Researcher: How does an antibody grip a surface crowded with carboxylates, when burying them strips away their water? That is the problem at this site on a NIPSNAP family protein from Caulobacterales.

The target sequence: MSVHLHVTLEVKAAGLPAFCEVMGEAVEILEERGWMLAGAFVQRTGRLNTVIDLWRLDDMNHFDTGLKAFLAHPRFAAIKAVLDETVISETIVFADEAPYAR

The starting antibody Fv: VH: QVQLLESGGKLVKPGGSLRLSCAASGFIFSNIHMIWIRQAPGKGLEWISYISRGAYIIIYADSLMGRFTISRDNAKNSLYLQMNSLRTEDTAVYYCARQNFLYDPRLGPVNLVDHWGQGTLVTVSS VL: DIVMTQSPLSLPVTPGEPASISCRSSQSVQNSSGKNLLEWYLQKPGQSPQLLIYLASYRYSGVPDRFSGSGSGTDFTLKISRVEAEDAGVYYCMQLLEHPRTFGGGTKVEIK

Predicted structure:
């Protein structure tokens, strides 16, 4: 049974370009573990410098194994350094797919 | 329709170098991971290299001993394999293949190697 | 590296008869979600390989239903319920659990 993640990240305005660049690499590391990025958006209205990433995973065990693999990845320290400087907050929501989303 | 077309295979002397190309069409190349696989005459398939869609992840078979370099140019829909210090045991048909990443409503995210090129022959002989 | 071992190496088959091909991995190819990350390919004479089965048991689009895959963990089987002339070629299994991806040694199916 698949799991959907909605990740909302509040990013410092000056840090948004560096955040987006490092996320290109981070996304591929997670994709190697089978996480699928369904969409990635920067909000144009509402709370600015807010990024929404939508992920599709197999299940909650897949979340745990993907996260562990990311934390153990040789590039994690360099990626974390950029995220620590740019991300104000991160909110992860698990959701079911709505029946009209087809 | 998905098409992958390898080119550049030819006869090369041991110690020489050769660059293979793979031209892709019929899909969004920049969204797709790519693979080189080879097959020595009369032998089985050997995976040799992988490059992720953004080239952040590059992996080689240990048997290559650092002699080959995979690269891609997403603007040109092209995949490359630079082969250096060629040996007679590198004689093979070289295939490019794509590792597609699909969402299936029942199964969720699925990786599969679903399309292969026709192959290009590299012969390494004195 | 995960070693993939196929048997038999050669399989002569009379048209209309069933065929069964075995693939064994040196370690489980099942991910944390219970998916078996194993594919089957057919390479017909003079052609490049083509995908038949993914996730051990799911037929790729356009593959006839006489082909079926089964197995879990380390032991996998491809079956052809009634072999046809166009089924001749070399069959390969491959694991996608980890890098490097690895293939079995191949099983040559010959039509008698």
């Amino acid at each position: 049974m698949s799991v959907h993640l909605h990740v909302t990240l509040e990013v410092k305005a000056a840090g948004l370009p560096a955040f987006c660049e490092v996320m290109g690499e981070a996304v591929e590391i997670l994709e190697e573990r089978g996480w699928m990025l369904a969409g990635a958006f920067v909000q144009r209205t509402g709370r600015l410098n807010t990024v929404i990433d939508l992920w599709r995973l197999d299940d909650m065990n897949h979340f745990d194994t993907g996260l562990k693999a990311f934390l153990a990845h040789p590039r994690f320290a360099a990626i974390k350094a950029v995220l620590d400087e740019t991300v104000i907050s991160e909110t992860i929501v698990f959701a079911d797919e709505a029946p009209y989303a087809r | 329709q998905v098409q992958l077309l390898e080119s550049g295979g030819k006869l090369v002397k041991p110690g020489g170098s050769l660059r293979l190309s793979c031209a892709a069409s019929g899909f969004i190349f920049s969204n797709i991971h790519m693979i080189w696989i080879r097959q020595a005459p009369g032998k089985g398939l050997e995976w040799i290299s992988y490059i992720s869609r953004g080239a952040y992840i590059i992996i080689y078979a240990d048997s290559l001993m650092g002699r080959f370099t995979i690269s891609r140019d997403n603007a040109k829909n092209s995949l490359y394999l630079q082969m250096n210090s060629l040996r007679t045991e590198d004689t093979a048909v070289y295939y490019c293949a794509r590792q597609n990443f699909l969402y299936d409503p029942r199964l969720g995210p699925v990786n599969l190697v679903d399309h292969w090129g026709q192959g290009t022959l590299v012969t390494v002989s004195s | 590296d995960i070693v993939m071992t196929q048997s038999p190496l050669s399989l002569p088959v009379t048209p209309g008869e069933p065929a069964s091909i075995s693939c064994r991995s040196s370690q489980s190819v099942q991910n944390s979600s219970g998916k078996n990350l194993l594919e089957w390919y057919l390479q017909k004479p003079g052609q490049s390989p083509q995908l038949l089965i993914y996730l051990a048991s799911y037929r790729y689009s356009g593959v006839p239903d006489r082909f079926s895959g089964s197995g879990s963990g380390t032991d996998f089987t491809l079956k052809i319920s009634r072999v046809e002339a166009e089924d001749a070629g070399v069959y390969y299994c491959m694991q996608l659990l980890e890098h490097p991806r690895t293939f079995g040694g191949g099983t040559k199916v010959e039509i008698k």

Modeller: All structures and outcomes here are computed, not measured, so real binding may differ. Numbering runs sequentially along each chain. Each design is built on and compared with the reference, the best so far.

Researcher: Heavy Tyr50 hydrogen-bonds to and rests against target Glu32, while heavy Leu107 grazes target Asp58. Would heavy Tyr50Glu with Leu107Val be preferred over the reference?

Modeller: No, the reference is predicted to bind better. Val107 remains marginal, but Glu50 sits near target Glu32, which also loses its hydrogen bond to light His99. Charge repulsion is the likely cause.

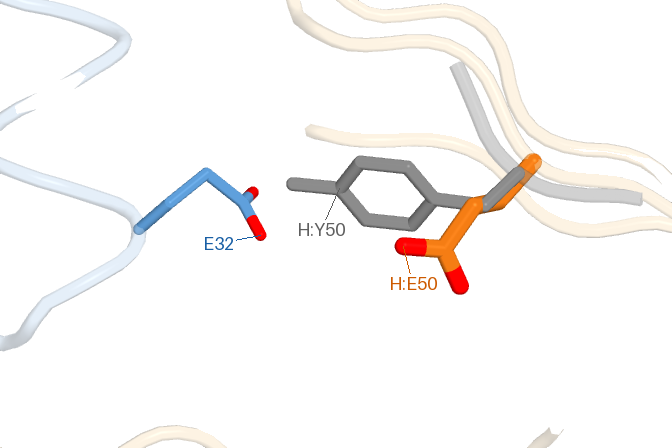
Heavy Tyr50Glu beside target Glu32, with the old side chain gray, the new one orange and target residues blue. In every panel, a dashed line is a polar contact in that particular model; the discussion ignores those that don't recur across predictions.

Researcher: Heavy Leu102 brushes target Met36, and light Lys35 salt-bridges target Asp58. Does heavy Leu102Ser with light Lys35Arg compromise binding?

Modeller: Yes, predicted binding suffers. Both contacts survive, and light Ser32 settles against target Thr65, so the contacts leave the loss unexplained.

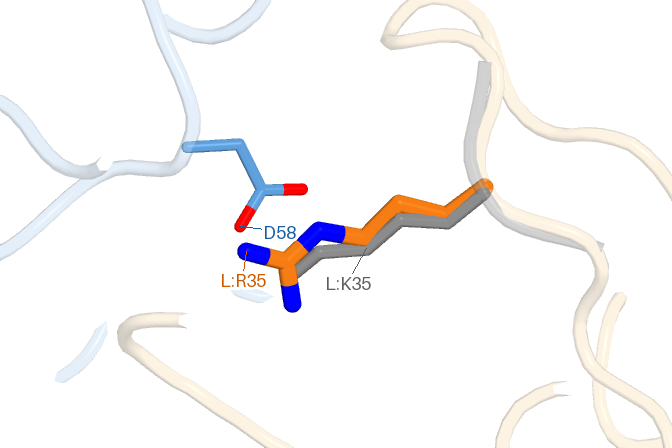
Light Lys35Arg beside target Asp58.

Researcher: Heavy Tyr103 hydrogen-bonds to target Ser2 and lies against Met36 and Arg56. Light Ser33 hydrogen-bonds to target Asp58 and Asp59. Does heavy Tyr103Glu with light Ser33His make the antibody stick better?

Modeller: No, predicted binding is far worse, and no reliable pose emerges. Losing aromatic packing and crowding a small serine's site could both contribute.

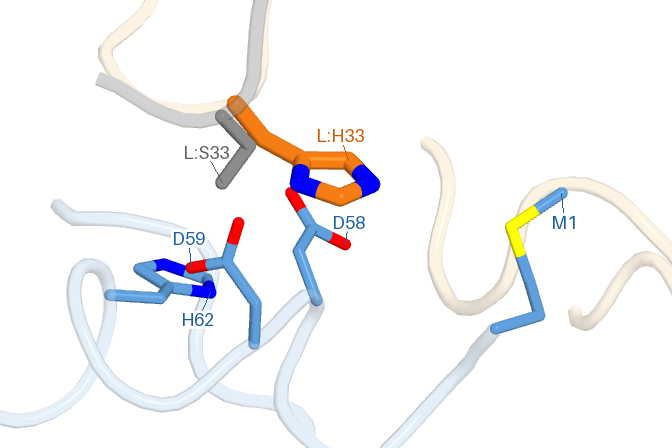
Light Ser33His near target Asp58, Asp59 and His62.

Researcher: Heavy Ile57 leans on target Glu28 and Glu32, and light Ser32 hydrogen-bonds to target Thr65. What consequence does heavy Ile57Val with light Ser32Asp have?

Modeller: Essentially none for predicted binding, so the reference stays. Val57 keeps only the Glu32 contact, and Asp32 touches Thr65 without the hydrogen bond. The lost interactions appear dispensable.

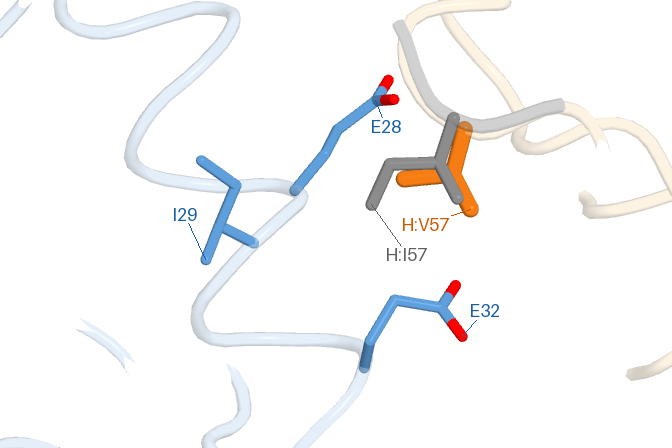
Heavy Ile57Val near target Glu28, Ile29 and Glu32.

Researcher: So if I introduce heavy Tyr103Arg and light Lys35Tyr, replacing the ring on target Met36 and Arg56 and the bridge to target Asp58, does binding go down?

Modeller: Yes, it is predicted to drop. Arg103 keeps Met36 and bridges to target Glu31, but Tyr35 finds no stable partner. The pose shifts, costing heavy Tyr50, Tyr56 and Phe101 contacts. The new bridge apparently cannot repay those losses.

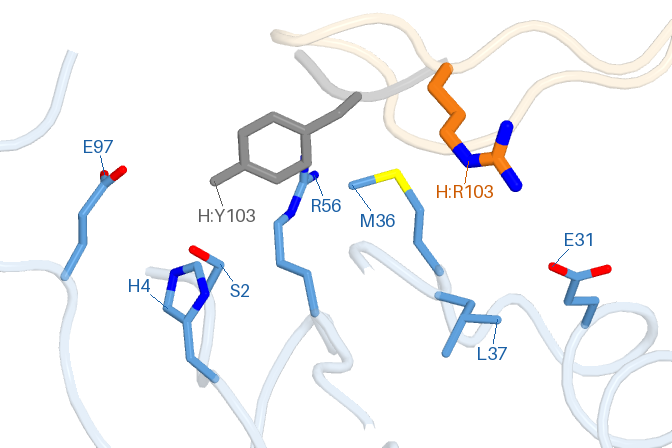
Heavy Tyr103Arg near target Ser2, Glu31, Met36 and Arg56.

Researcher: Heavy Ala55 grazes target Glu28, and heavy Pro105 has no lasting contact. Would heavy Ala55Ser with Pro105Arg be preferred?

Modeller: Yes, it is predicted to bind better, and both substitutions enter the reference. Ser55 stays peripheral, while Arg105 salt-bridges target Glu97, lies against target Arg102 and hydrogen-bonds to its backbone. Arginine's long reach to the target's tail probably explains the gain, though it is not tested alone.

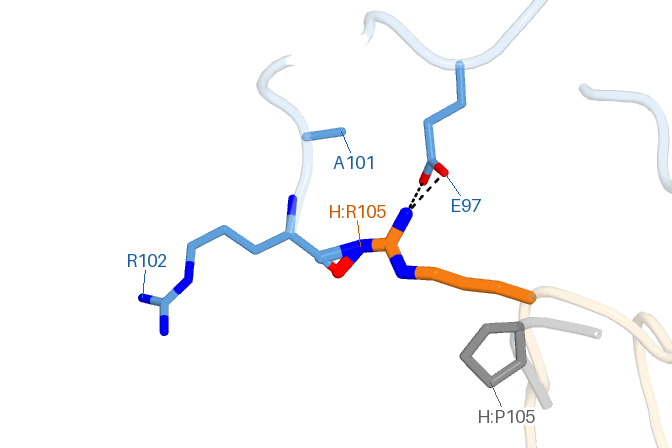
Heavy Pro105Arg near target Glu97, Ala101 and Arg102.

Researcher: Heavy Tyr56 covers Gly24, Glu25 and Glu28 on a target helix, its backbone bonding to Glu28. Heavy Leu102 skims target Met36. Does heavy Tyr56His with Leu102Asn compromise binding?

Modeller: No, in the prediction it roughly matches the reference, which stays. His56 keeps those contacts and adds a hydrogen bond to Glu28, while Asn102 remains marginal. A smaller ring seems sufficient here.

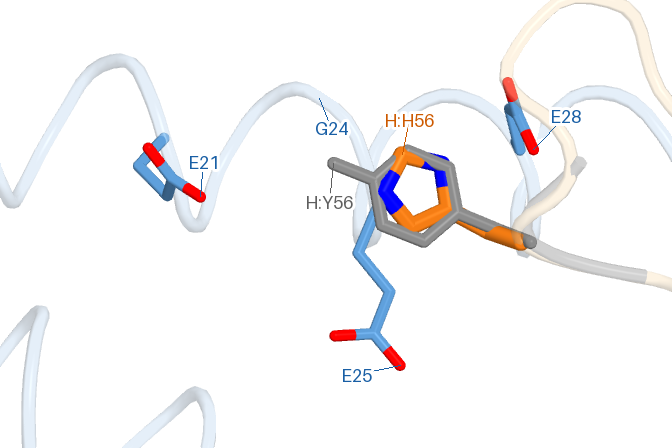
Heavy Tyr56His near target Gly24, Glu25 and Glu28.

Researcher: Heavy Arg53 salt-bridges target Glu31, and heavy Tyr103 bonds to target Ser2. Does heavy Arg53Lys with Tyr103His tighten the grip?

Modeller: No, modelled binding is much worse. Lys53 keeps the bridge and His103 still meets target Met36 and Arg56, but the Ser2 bond goes, and heavy Arg105 releases target Glu97 and Arg102. Tyr103 may help position its loop, although lysine could share the blame.

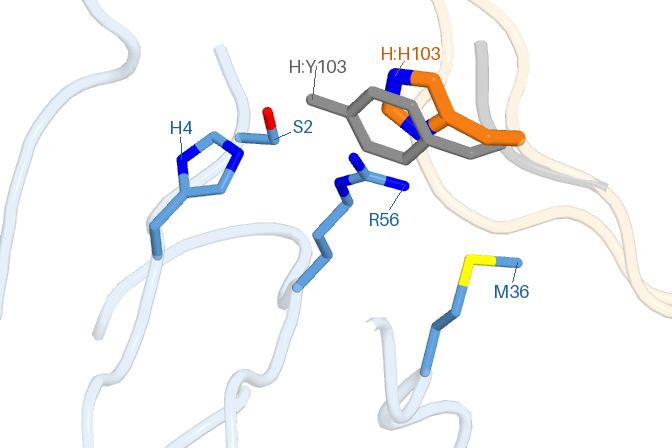
Heavy Tyr103His near target Ser2, His4, Met36 and Arg56.

Researcher: What follows from heavy Tyr56Arg with Tyr103Phe, replacing the tyrosines at the target helix and at target Ser2?

Modeller: Predicted binding becomes weaker. Arg56 preserves the helix contacts, and Phe103 rests against target Ser2, Met36 and Arg56 but cannot hydrogen-bond. The missing hydroxyl may matter, as may trading a ring for a flexible chain at heavy 56.

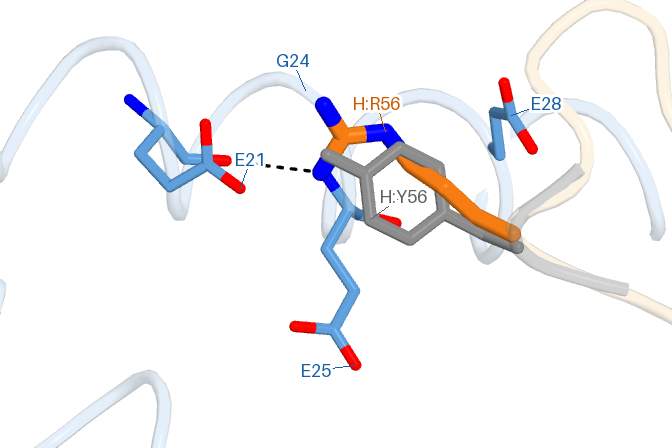
Heavy Tyr56Arg near target Glu21, Gly24, Glu25 and Glu28.

Researcher: Heavy His33 hardly reaches target Glu31 and Glu32, while heavy Phe101 lies across target Glu31, Gly34, Trp35 and Met36. If I introduce heavy His33Lys and Phe101Gln, does binding go down?

Modeller: No, it is predicted to go up, and both join the reference. Lys33 salt-bridges Glu31, while Gln101 hydrogen-bonds to the Trp35 backbone and still touches Met36. Heavy Tyr103 gains a bond to target His4, and the heavy Arg105 backbone bonds to target Ser2. Polar partners plausibly suit this acid and exposed backbone better than a phenyl ring, but the credit cannot be divided.

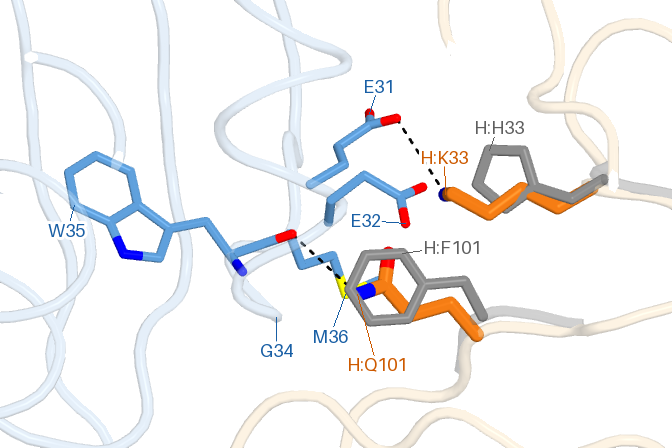
Heavy Phe101Gln and His33Lys near target Glu31, Trp35 and Met36.

Researcher: Heavy Ile57 now rests only on target Glu32, and light Ser32 just brushes target Asn61 and Thr65. Would heavy Ile57Val with light Ser32Asp be preferred in this setting?

Modeller: No, predicted binding is about equal, and the reference stays. The contacts are unchanged, again suggesting some tolerance at these positions.

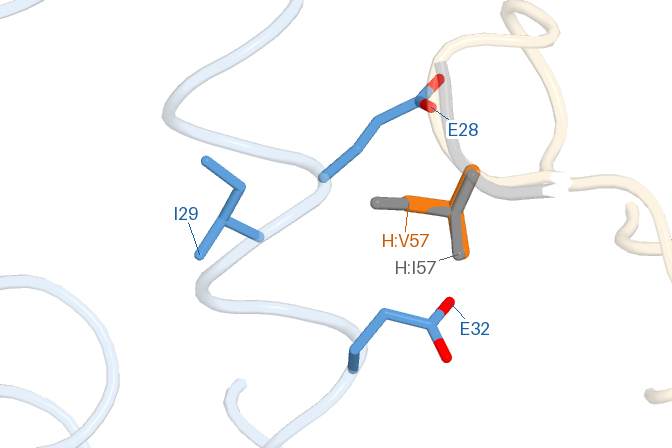
Heavy Ile57Val beside target Glu28, Ile29 and Glu32.

Researcher: Does heavy Arg53Thr with light Ser32Arg compromise binding? That replaces a bridge to target Glu31 and a glancing contact with target Asn61 and Thr65.

Modeller: Yes, severely in the prediction, with no trustworthy pose to inspect. Short, neutral threonine cannot form the bridge, which is a plausible cause, but the bulky light-chain arginine might also interfere.

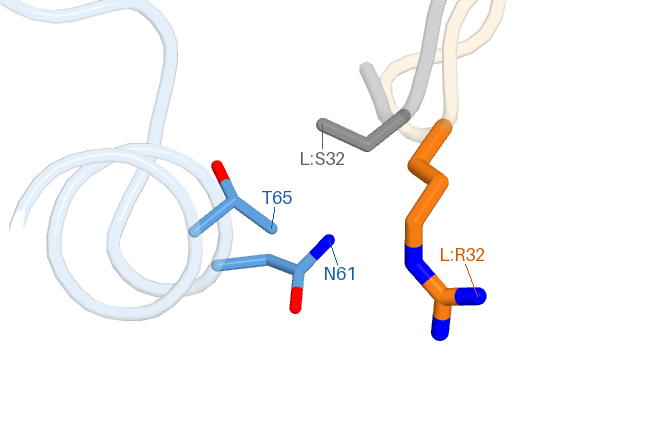
Light Ser32Arg, overlaid on the reference pose, near target Asn61 and Thr65.

Researcher: Does heavy Arg53Asn with Tyr56Asn improve binding, with amides replacing that same bridge and the ring on target Gly24, Glu25 and Glu28?

Modeller: No, binding is expected to be far worse, and the antibody cannot be placed confidently. Removing charge and ring together probably undermines its hold on the helix.

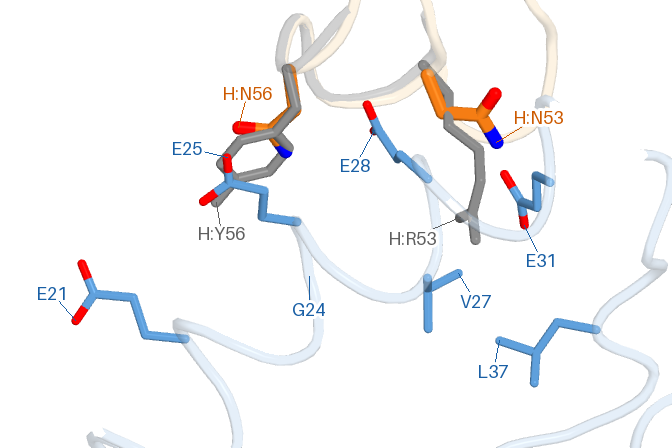
Heavy Tyr56Asn and Arg53Asn, overlaid on the reference pose, near target Gly24, Glu25, Glu28 and Glu31.

Researcher: Light His99 hydrogen-bonds to target Glu32, and heavy Tyr56 still covers the helix. What does heavy Tyr56Thr with light His99Arg do?

Modeller: Computed binding weakens. Thr56 touches and hydrogen-bonds to target Glu28 but leaves Gly24 and Glu25. Arg99 bridges to Glu32 and the heavy Arg53 backbone bonds to Glu28, yet heavy Lys33 loses its bridge to target Glu31. That loss and the reduced coverage may outweigh the gains.

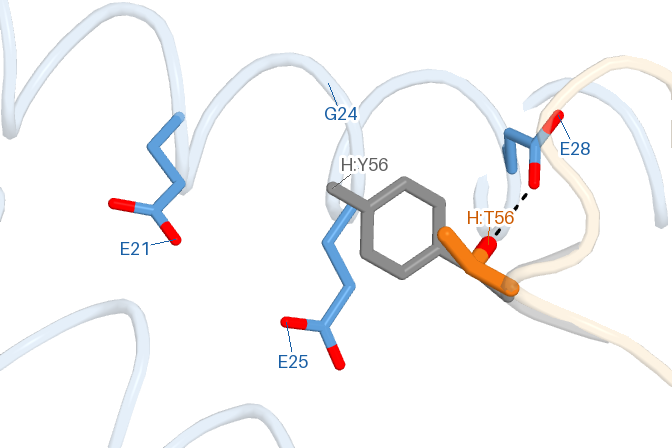
Heavy Tyr56Thr near target Gly24, Glu25 and Glu28.

Researcher: Heavy Leu107 grazes target Asp58, and heavy Pro109 nestles against target Met36, Arg56 and Leu57. If I introduce heavy Leu107His and Pro109Tyr, does binding fall?

Modeller: Yes, predicted binding falls sharply. His107 has no persistent contact, and Tyr109 hydrogen-bonds to Arg56 but leaves Leu57. Heavy Lys33, Gln101 and Tyr103 lose their bonds to target Glu31, Trp35 and Ser2, respectively. Compact, rigid proline may maintain the loop shape these interactions need.

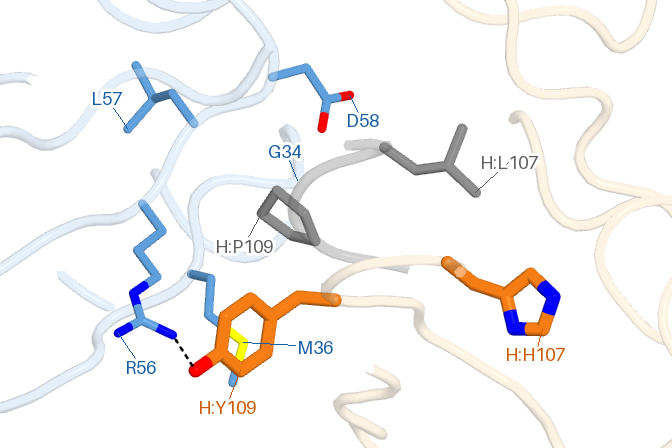
Heavy Pro109Tyr and Leu107His near target Met36, Arg56, Leu57 and Asp58.

Researcher: Which design is best overall?

Modeller: The one carrying heavy His33Lys, Ala55Ser, Phe101Gln and Pro105Arg. It is predicted to bind better than the start, with a confidently modelled interface.

Its sequence: VH: QVQLLESGGKLVKPGGSLRLSCAASGFIFSNIKMIWIRQAPGKGLEWISYISRGSYIIIYADSLMGRFTISRDNAKNSLYLQMNSLRTEDTAVYYCARQNQLYDRRLGPVNLVDHWGQGTLVTVSS VL: DIVMTQSPLSLPVTPGEPASISCRSSQSVQNSSGKNLLEWYLQKPGQSPQLLIYLASYRYSGVPDRFSGSGSGTDFTLKISRVEAEDAGVYYCMQLLEHPRTFGGGTKVEIK

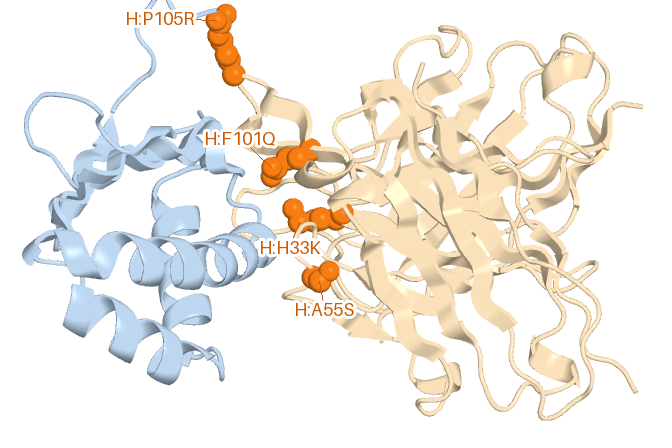
The final complex, with the target pale blue, the antibody pale orange and side chains differing from the start as orange spheres.

Researcher: What does this target want from a binder?

Modeller: The predictions favor well-placed positive charges: heavy Lys33 and Arg53 at target Glu31, heavy Arg105 at target Glu97, and light Lys35 at target Asp58. Hydrogen-bonding groups complete the network: heavy Tyr50 and light His99 at target Glu32, heavy Gln101 at the target Trp35 backbone, and light Ser33 at target Asp58 and Asp59. For packing, they favor tyrosine or histidine at heavy 56, with heavy Tyr103 and Pro109 against target Met36 and Arg56.

They argue against an acid at heavy 50, against replacing heavy Arg53, Tyr103 or Pro109, and against adding salt bridges at the expense of existing contacts. Because the substitutions come in pairs, each single-position preference remains an inference.